The target is a Sel1 repeat family protein from Mortierellaceae.

Target sequence: MEWYLKAASQGCAAAQINIGVLYEQGHGVPQDYAQAADWYFRAARHGLVDAQHNIGVFFELGQGLPQDYSKAMEWYQKAAEKGHLGSRERLVALKEQGHGVRKDTKKQGILRRFFN

Starting binder sequence: SPPSSGTPAERRRRLEAAQRRLRRALPSDPDELQRAALAYIDEFYAVDPAGRNPDRELLESVLDRLSDDLLDEILERLDEHQ

All structures and changes in binding described here are computed predictions, and none has been confirmed by measurement.

With R65K/L66Q, predicted affinity falls below that of the starting design. Binder R65, in helix 3, forms a salt bridge with target D38 and lies against target F41, while the neighboring loop residue L66 grazes target F59, P66 and K71. The mutant cannot be placed reliably on the target. Lysine keeps the charge but lacks arginine's flat guanidinium group, and glutamine makes the loop more polar; either could be responsible.

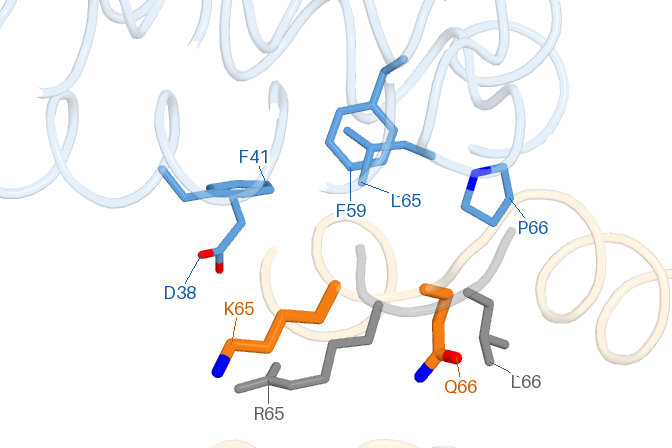
R65K/L66Q near target D38, F41 and P66, with old side chains in gray, new ones in orange and target residues in blue. Here and below, any dashes link polar atoms that lie close in one sampled model; only those that persist from model to model count as bonds in the text.

For the S67G mutant, the predicted strength of binding holds about steady. Binder S67, in the loop between helices 3 and 4, rests against target P66 and D68. Glycine only skims these residues and target K71, so the serine side chain seems to contribute little. The starting design remains the current lead.

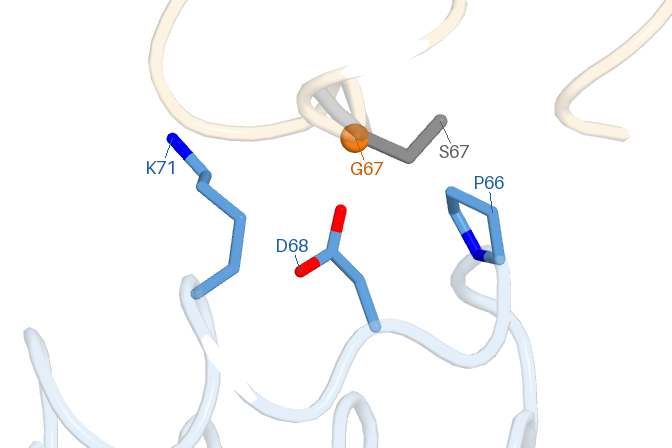
S67G beside target P66, D68 and K71.

Carrying R56A, the binder is expected to bind much as the current lead does. Arginine and alanine at this helix 3 position both touch target F115, suggesting that the long, charged side chain is dispensable. The substitution is not kept.

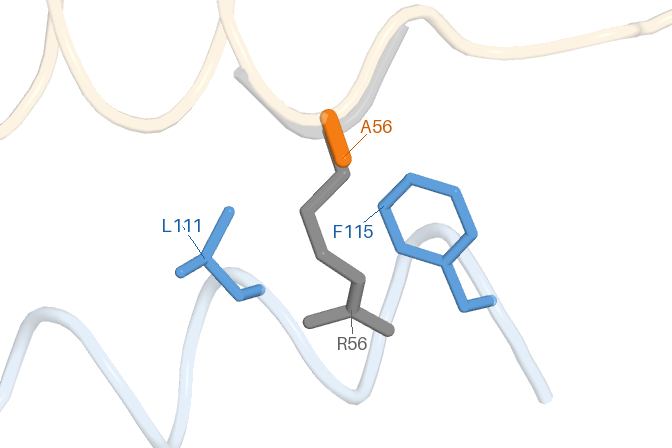
R56A with target L111 and F115.

The prediction for L66A/D72E is weaker binding. Alanine shortens a binder loop residue that has only glancing target contacts, and glutamate lengthens the helix 4 acid that pairs with target K106. No dependable model of the complex emerges, so the loss cannot be traced to either substitution.

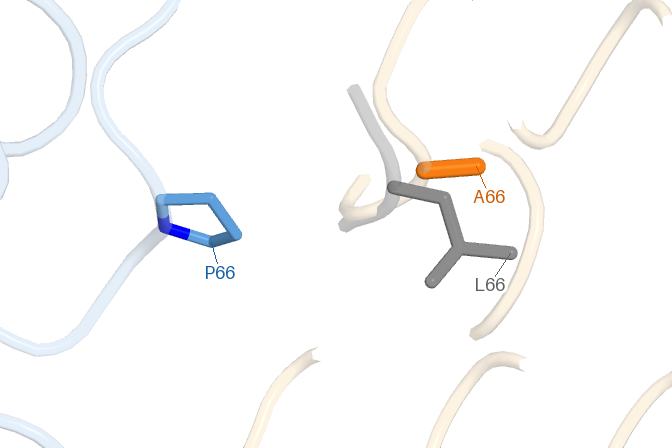
The L66A substitution near target P66.

F44H/E60P is predicted to reduce binding. Binder F44, in helix 2, meets target F114, and binder E60, in helix 3, lies along target K107 and L111. The mutant's position on the target is uncertain. Histidine is a more polar partner for phenylalanine, and proline lacks the backbone NH that a helix needs for hydrogen bonding, so both are plausible liabilities.

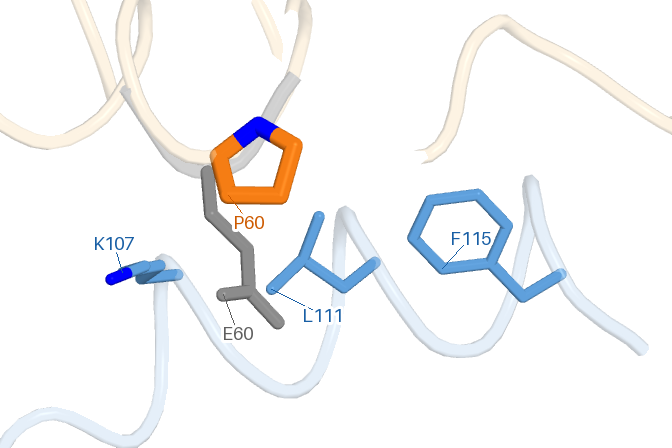
The E60P substitution with target K107, L111 and F115.

With Y40F/D68N, predicted affinity rises above that of the current lead. Binder residue 40, in helix 2, loses its hydroxyl but still touches target F114. Binder residue 68, in helix 4, keeps its backbone hydrogen bond to target D68 and trades a salt bridge with target R102 for contact with target K71. Binder D64 also reaches target F41. Removing a negative charge near target D68 may help, although the substitutions are not tested separately. Both are carried forward.

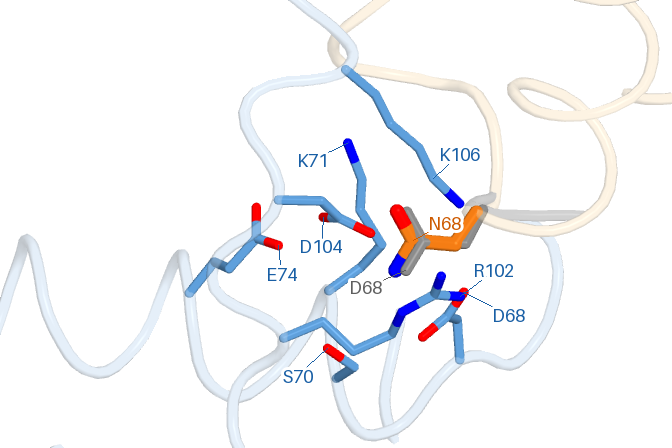
The binder's D68N substitution among target D68, K71 and R102.

For the F44I/E60M mutant, modelled binding weakens. Binder I44 still meets target F114, while binder M60 keeps the contact with target L111 but loses that with K107. Binder F40 leaves target F114, and binder Y45 exchanges its hydrogen bond to the target R113 backbone for contact with F114. Removing an acid beside a target lysine may be costly, as may placing a β-branched residue in helix 2.

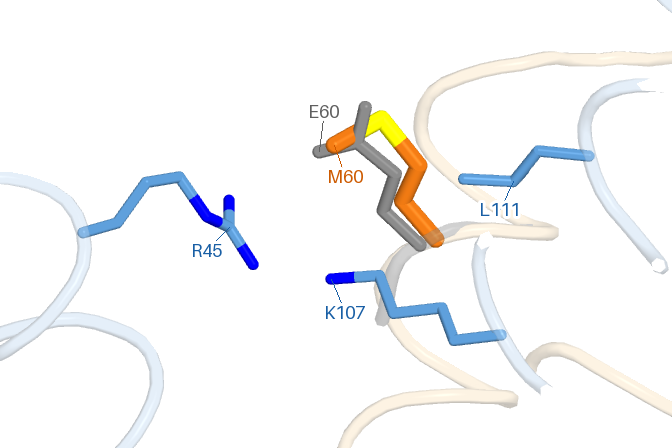
The E60M substitution with target R45, K107 and L111.

Carrying R65Q, the binder is expected to bind less well than the current lead. Binder R65 pairs with target D38 and lies against target F41 and L65, whereas glutamine makes no lasting contact. The binder shifts toward target K103, and its P27 and P30 lose their hold on target D38, L65 and P66. This single substitution suggests that the arginine, through both its charge and its shape, fixes the binder's orientation.

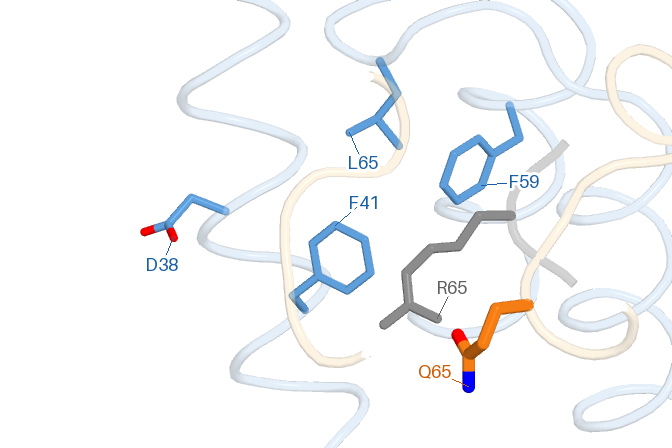
R65Q with target D38, F41, F59 and L65.

The prediction for E57Q/D64N is a drop in affinity. Both substitutions neutralize acids in binder helix 3. Q57 loses the salt bridge to target R45. N64 has only a hydrogen bond to target K107 in place of a salt bridge, and it gives up target F41, W75 and the backbone hydrogen bond with K71. The binder again slides toward target K103, so at least one of these acids probably helps to position it.

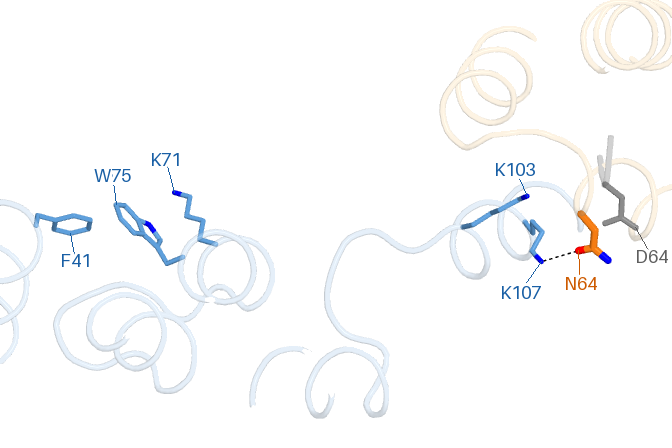
The D64N substitution among target F41, K71, W75, K103 and K107.

P27Y/R65W is predicted to reduce binding sharply. Binder P27, in a loop, and binder R65 both contact target D38, and the mutant has no trustworthy bound arrangement. Tryptophan cannot supply the salt bridge, and two large aromatic side chains may crowd this part of the surface.

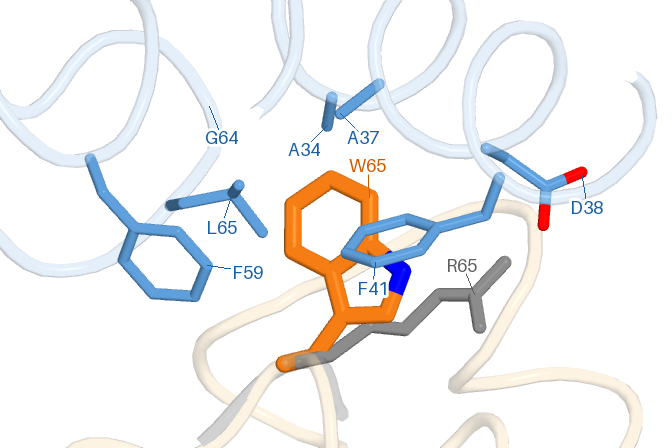
The R65W substitution, laid onto the earlier design's pose, near target D38, F41 and L65.

With N68R, predicted affinity declines. Binder residue 68 keeps its backbone hydrogen bond to target D68, but the arginine leaves target K71, hydrogen-bonds to target S70 and comes close to target R102. Repulsion between the two arginines probably outweighs the new hydrogen bond, and the current lead keeps N68.

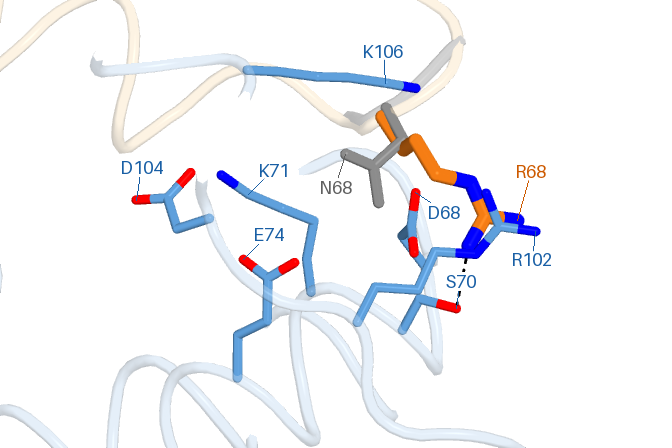
N68R among target D68, S70, K71 and R102.

For the S61D mutant, the predicted strength of binding grows. In binder helix 3, a serine hydrogen bond to target R45 becomes a salt bridge, and this complementary charge is the likeliest source of the gain. Elsewhere, binder N68 adds hydrogen bonds to target S70 and E74, and binder D72 pairs with target R102, while binder P54 and D64 lose touch with target F114 and F41, respectively. S61D joins the current lead.

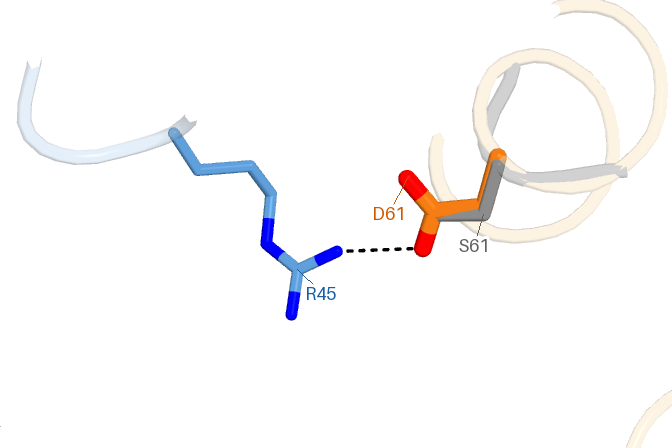
S61D beside target R45.

Carrying P54A/L66V, the binder is expected to be weaker than the current lead. Both positions lie in binder loops. A54 touches target F115 as proline does, and V66 preserves the backbone hydrogen bond to target K71. The contacts do not explain the loss, which might instead reflect altered loop conformations.

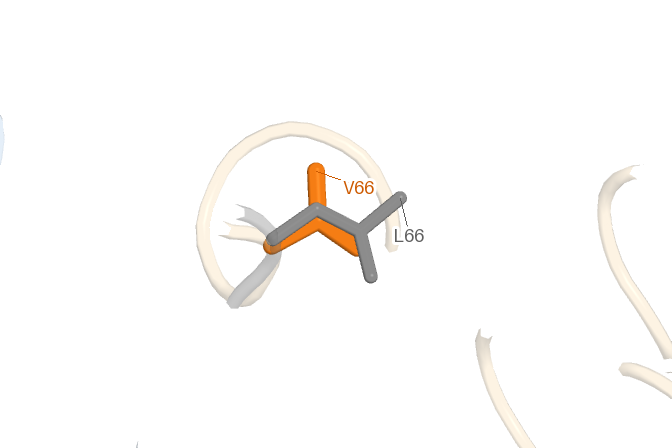
The L66V substitution, with no target residue close enough to be drawn.

The prediction for Y45Q/N68W is poorer binding. Glutamine in binder helix 2 loses the tyrosine's hydrogen bond to the target R113 backbone. Binder W68 spreads across target S70, K71, R102 and D104 to K106, but forfeits the hydrogen bonds to S70 and E74. Wider contact evidently does not make up for the losses, perhaps because this polar patch is a poor setting for a large aromatic ring.

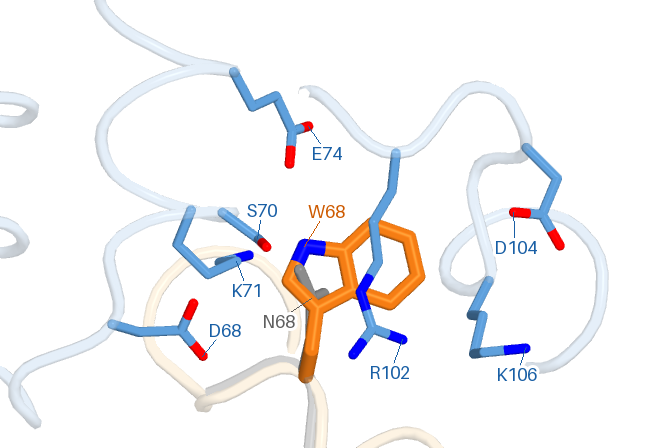
The N68W substitution among target S70, K71, E74, R102 and K106.

P30Y/D61W is predicted to lower affinity. Binder P30, in helix 2, fits against target G64, L65 and P66, of which tyrosine retains only P66. Binder W61 lies on target F41, R42 and R45 but cannot form the salt bridge. The result agrees with a preference for an acid at position 61, although P30Y may share the blame.

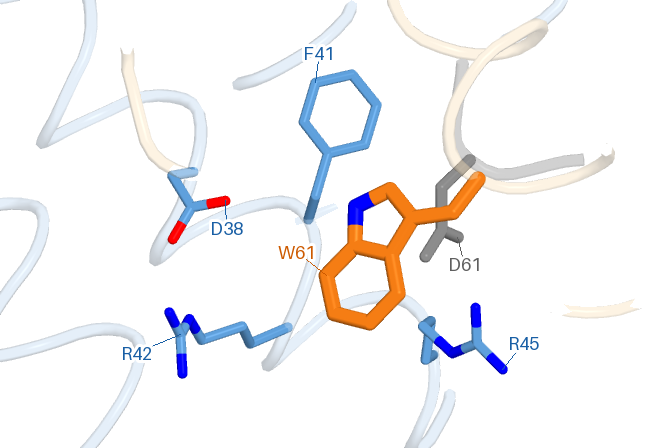
The D61W substitution with target F41, R42 and R45.

With P27A/L66W, predicted affinity falls far below that of the current lead. Binder P27 touches target D38, and binder L66 hydrogen-bonds through its backbone to target K71. No reliable complex is obtained. Alanine may loosen one loop, or tryptophan may distort the other.

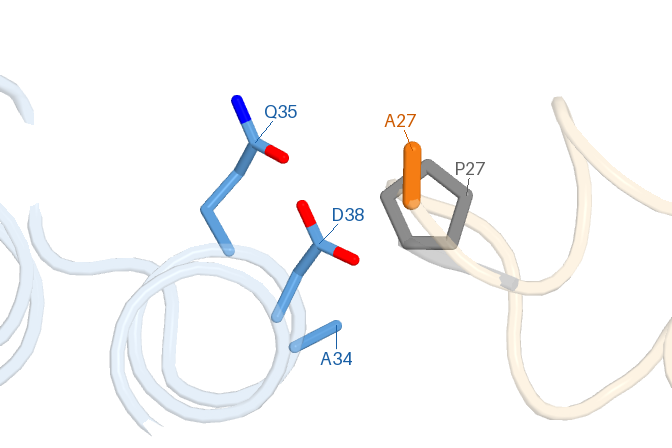
The P27A substitution near target A34, Q35 and D38.

For the E60Q/L66D mutant, modelled binding weakens greatly, and the binder's placement is again uncertain. Glutamine removes the binder's negative charge beside target K107, while aspartate puts a charge where the loop has a hydrophobic residue. Every mutant so far altered at either position has fared worse in the predictions, but always with a second substitution present.

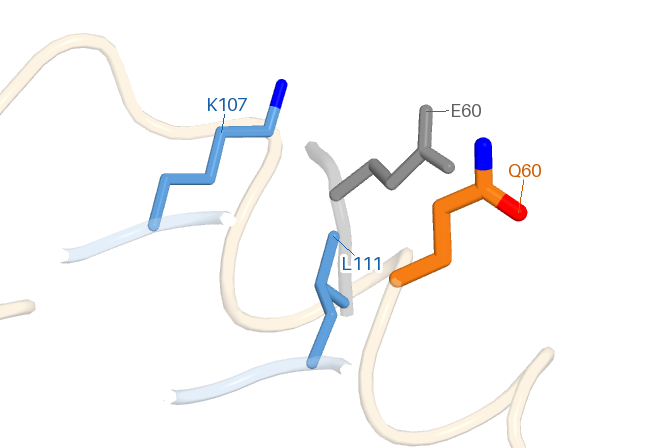
The E60Q substitution, laid onto the earlier design's pose, with target K107 and L111.

Carrying F44L/L70Q, the binder is expected to bind more tightly than the current lead. Binder L44 maintains the contact with target F114, and binder Q70, in helix 4, brushes target P66, where leucine has no steady contact. Binder D64 regains target F41 and binder N68 reaches target K106, although N68 loses its hydrogen bond to target S70. Binder F40 and Y45 lose their contacts with target F114 and R113, so these appear dispensable. Leucine suits a helix better than the isoleucine tried earlier, and glutamine may suit an exposed site, but neither can be credited alone. Both are kept.

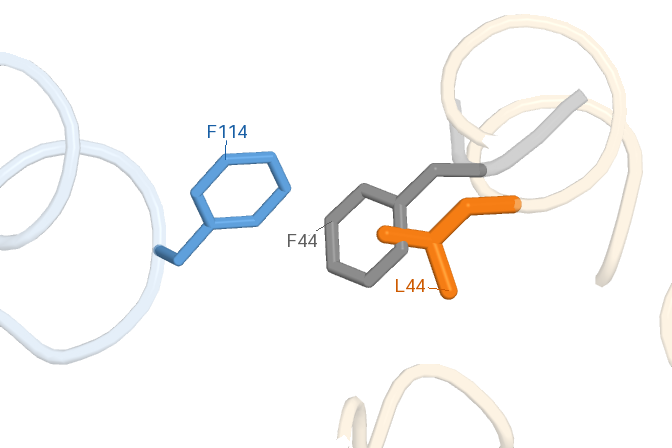
The F44L substitution against target F114.

The prediction for D72E is essentially no change in binding. Either acid in binder helix 4 lies against target K106 and forms a salt bridge with it, so the current lead keeps D72. This tolerance points to L66A as the likelier cause of the earlier L66A/D72E loss, though that mutant had a different parent.

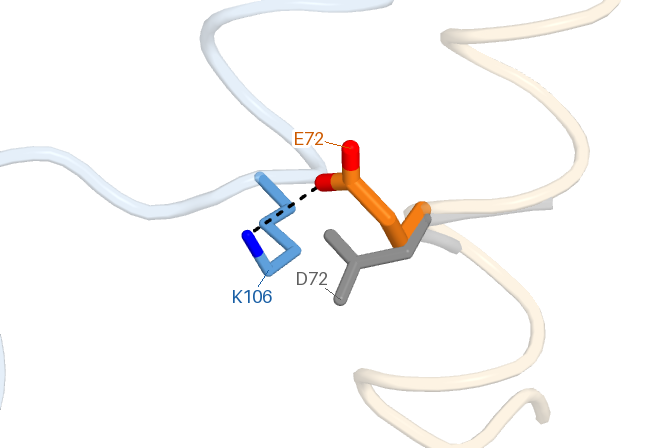
D72E beside target K106.

The best design overall carries Y40F/F44L/S61D/D68N/L70Q. It is predicted to bind far better than the starting design, and its interface is modelled with confidence.

Final binder sequence: SPPSSGTPAERRRRLEAAQRRLRRALPSDPDELQRAALAFIDELYAVDPAGRNPDRELLEDVLDRLSNDQLDEILERLDEHQ

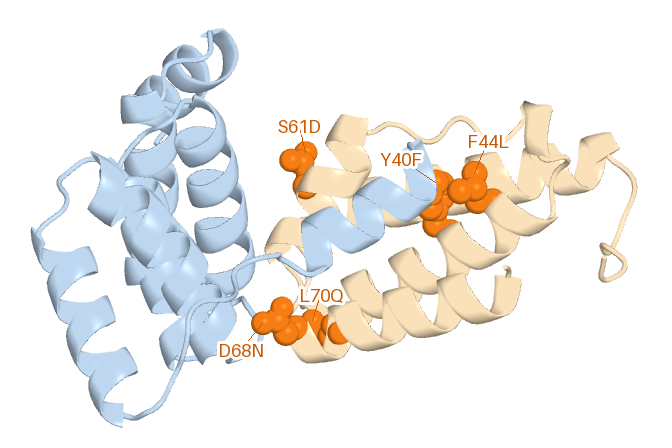
The final complex, with the target in pale blue, the binder in pale orange and the side chains that differ from the start as orange spheres.

The predictions favor a binder that covers the target's hydrophobic I110, L111, F114 and F115 with nonpolar side chains, here L44, P54, L59, L63, L71, I74, L75 and L78. Around this patch they favor acids facing the target's basic residues: binder D61 for R45, E60 and D64 for K107, D72 or E72 for K106, and D79 for R113. The charges are reversed at target D38, which calls for arginine at binder position 65. Single substitutions support D61 and R65 directly, whereas most of the other preferences rest on modelled contacts or paired changes.

Binder position 68 appears to suit a small, neutral, polar residue such as asparagine. Backbone hydrogen bonds from binder residues 63, 64 and 66 to target K71 also support the interface, and P27, P30 and L66 are safest left in place, while positions 56 and 67 tolerate smaller side chains. The predictions argue against a positive charge near target R102, proline within helix 3, neutralizing that helix's interface charges, and bulky aromatic residues in place of salt bridges or hydrogen bonds.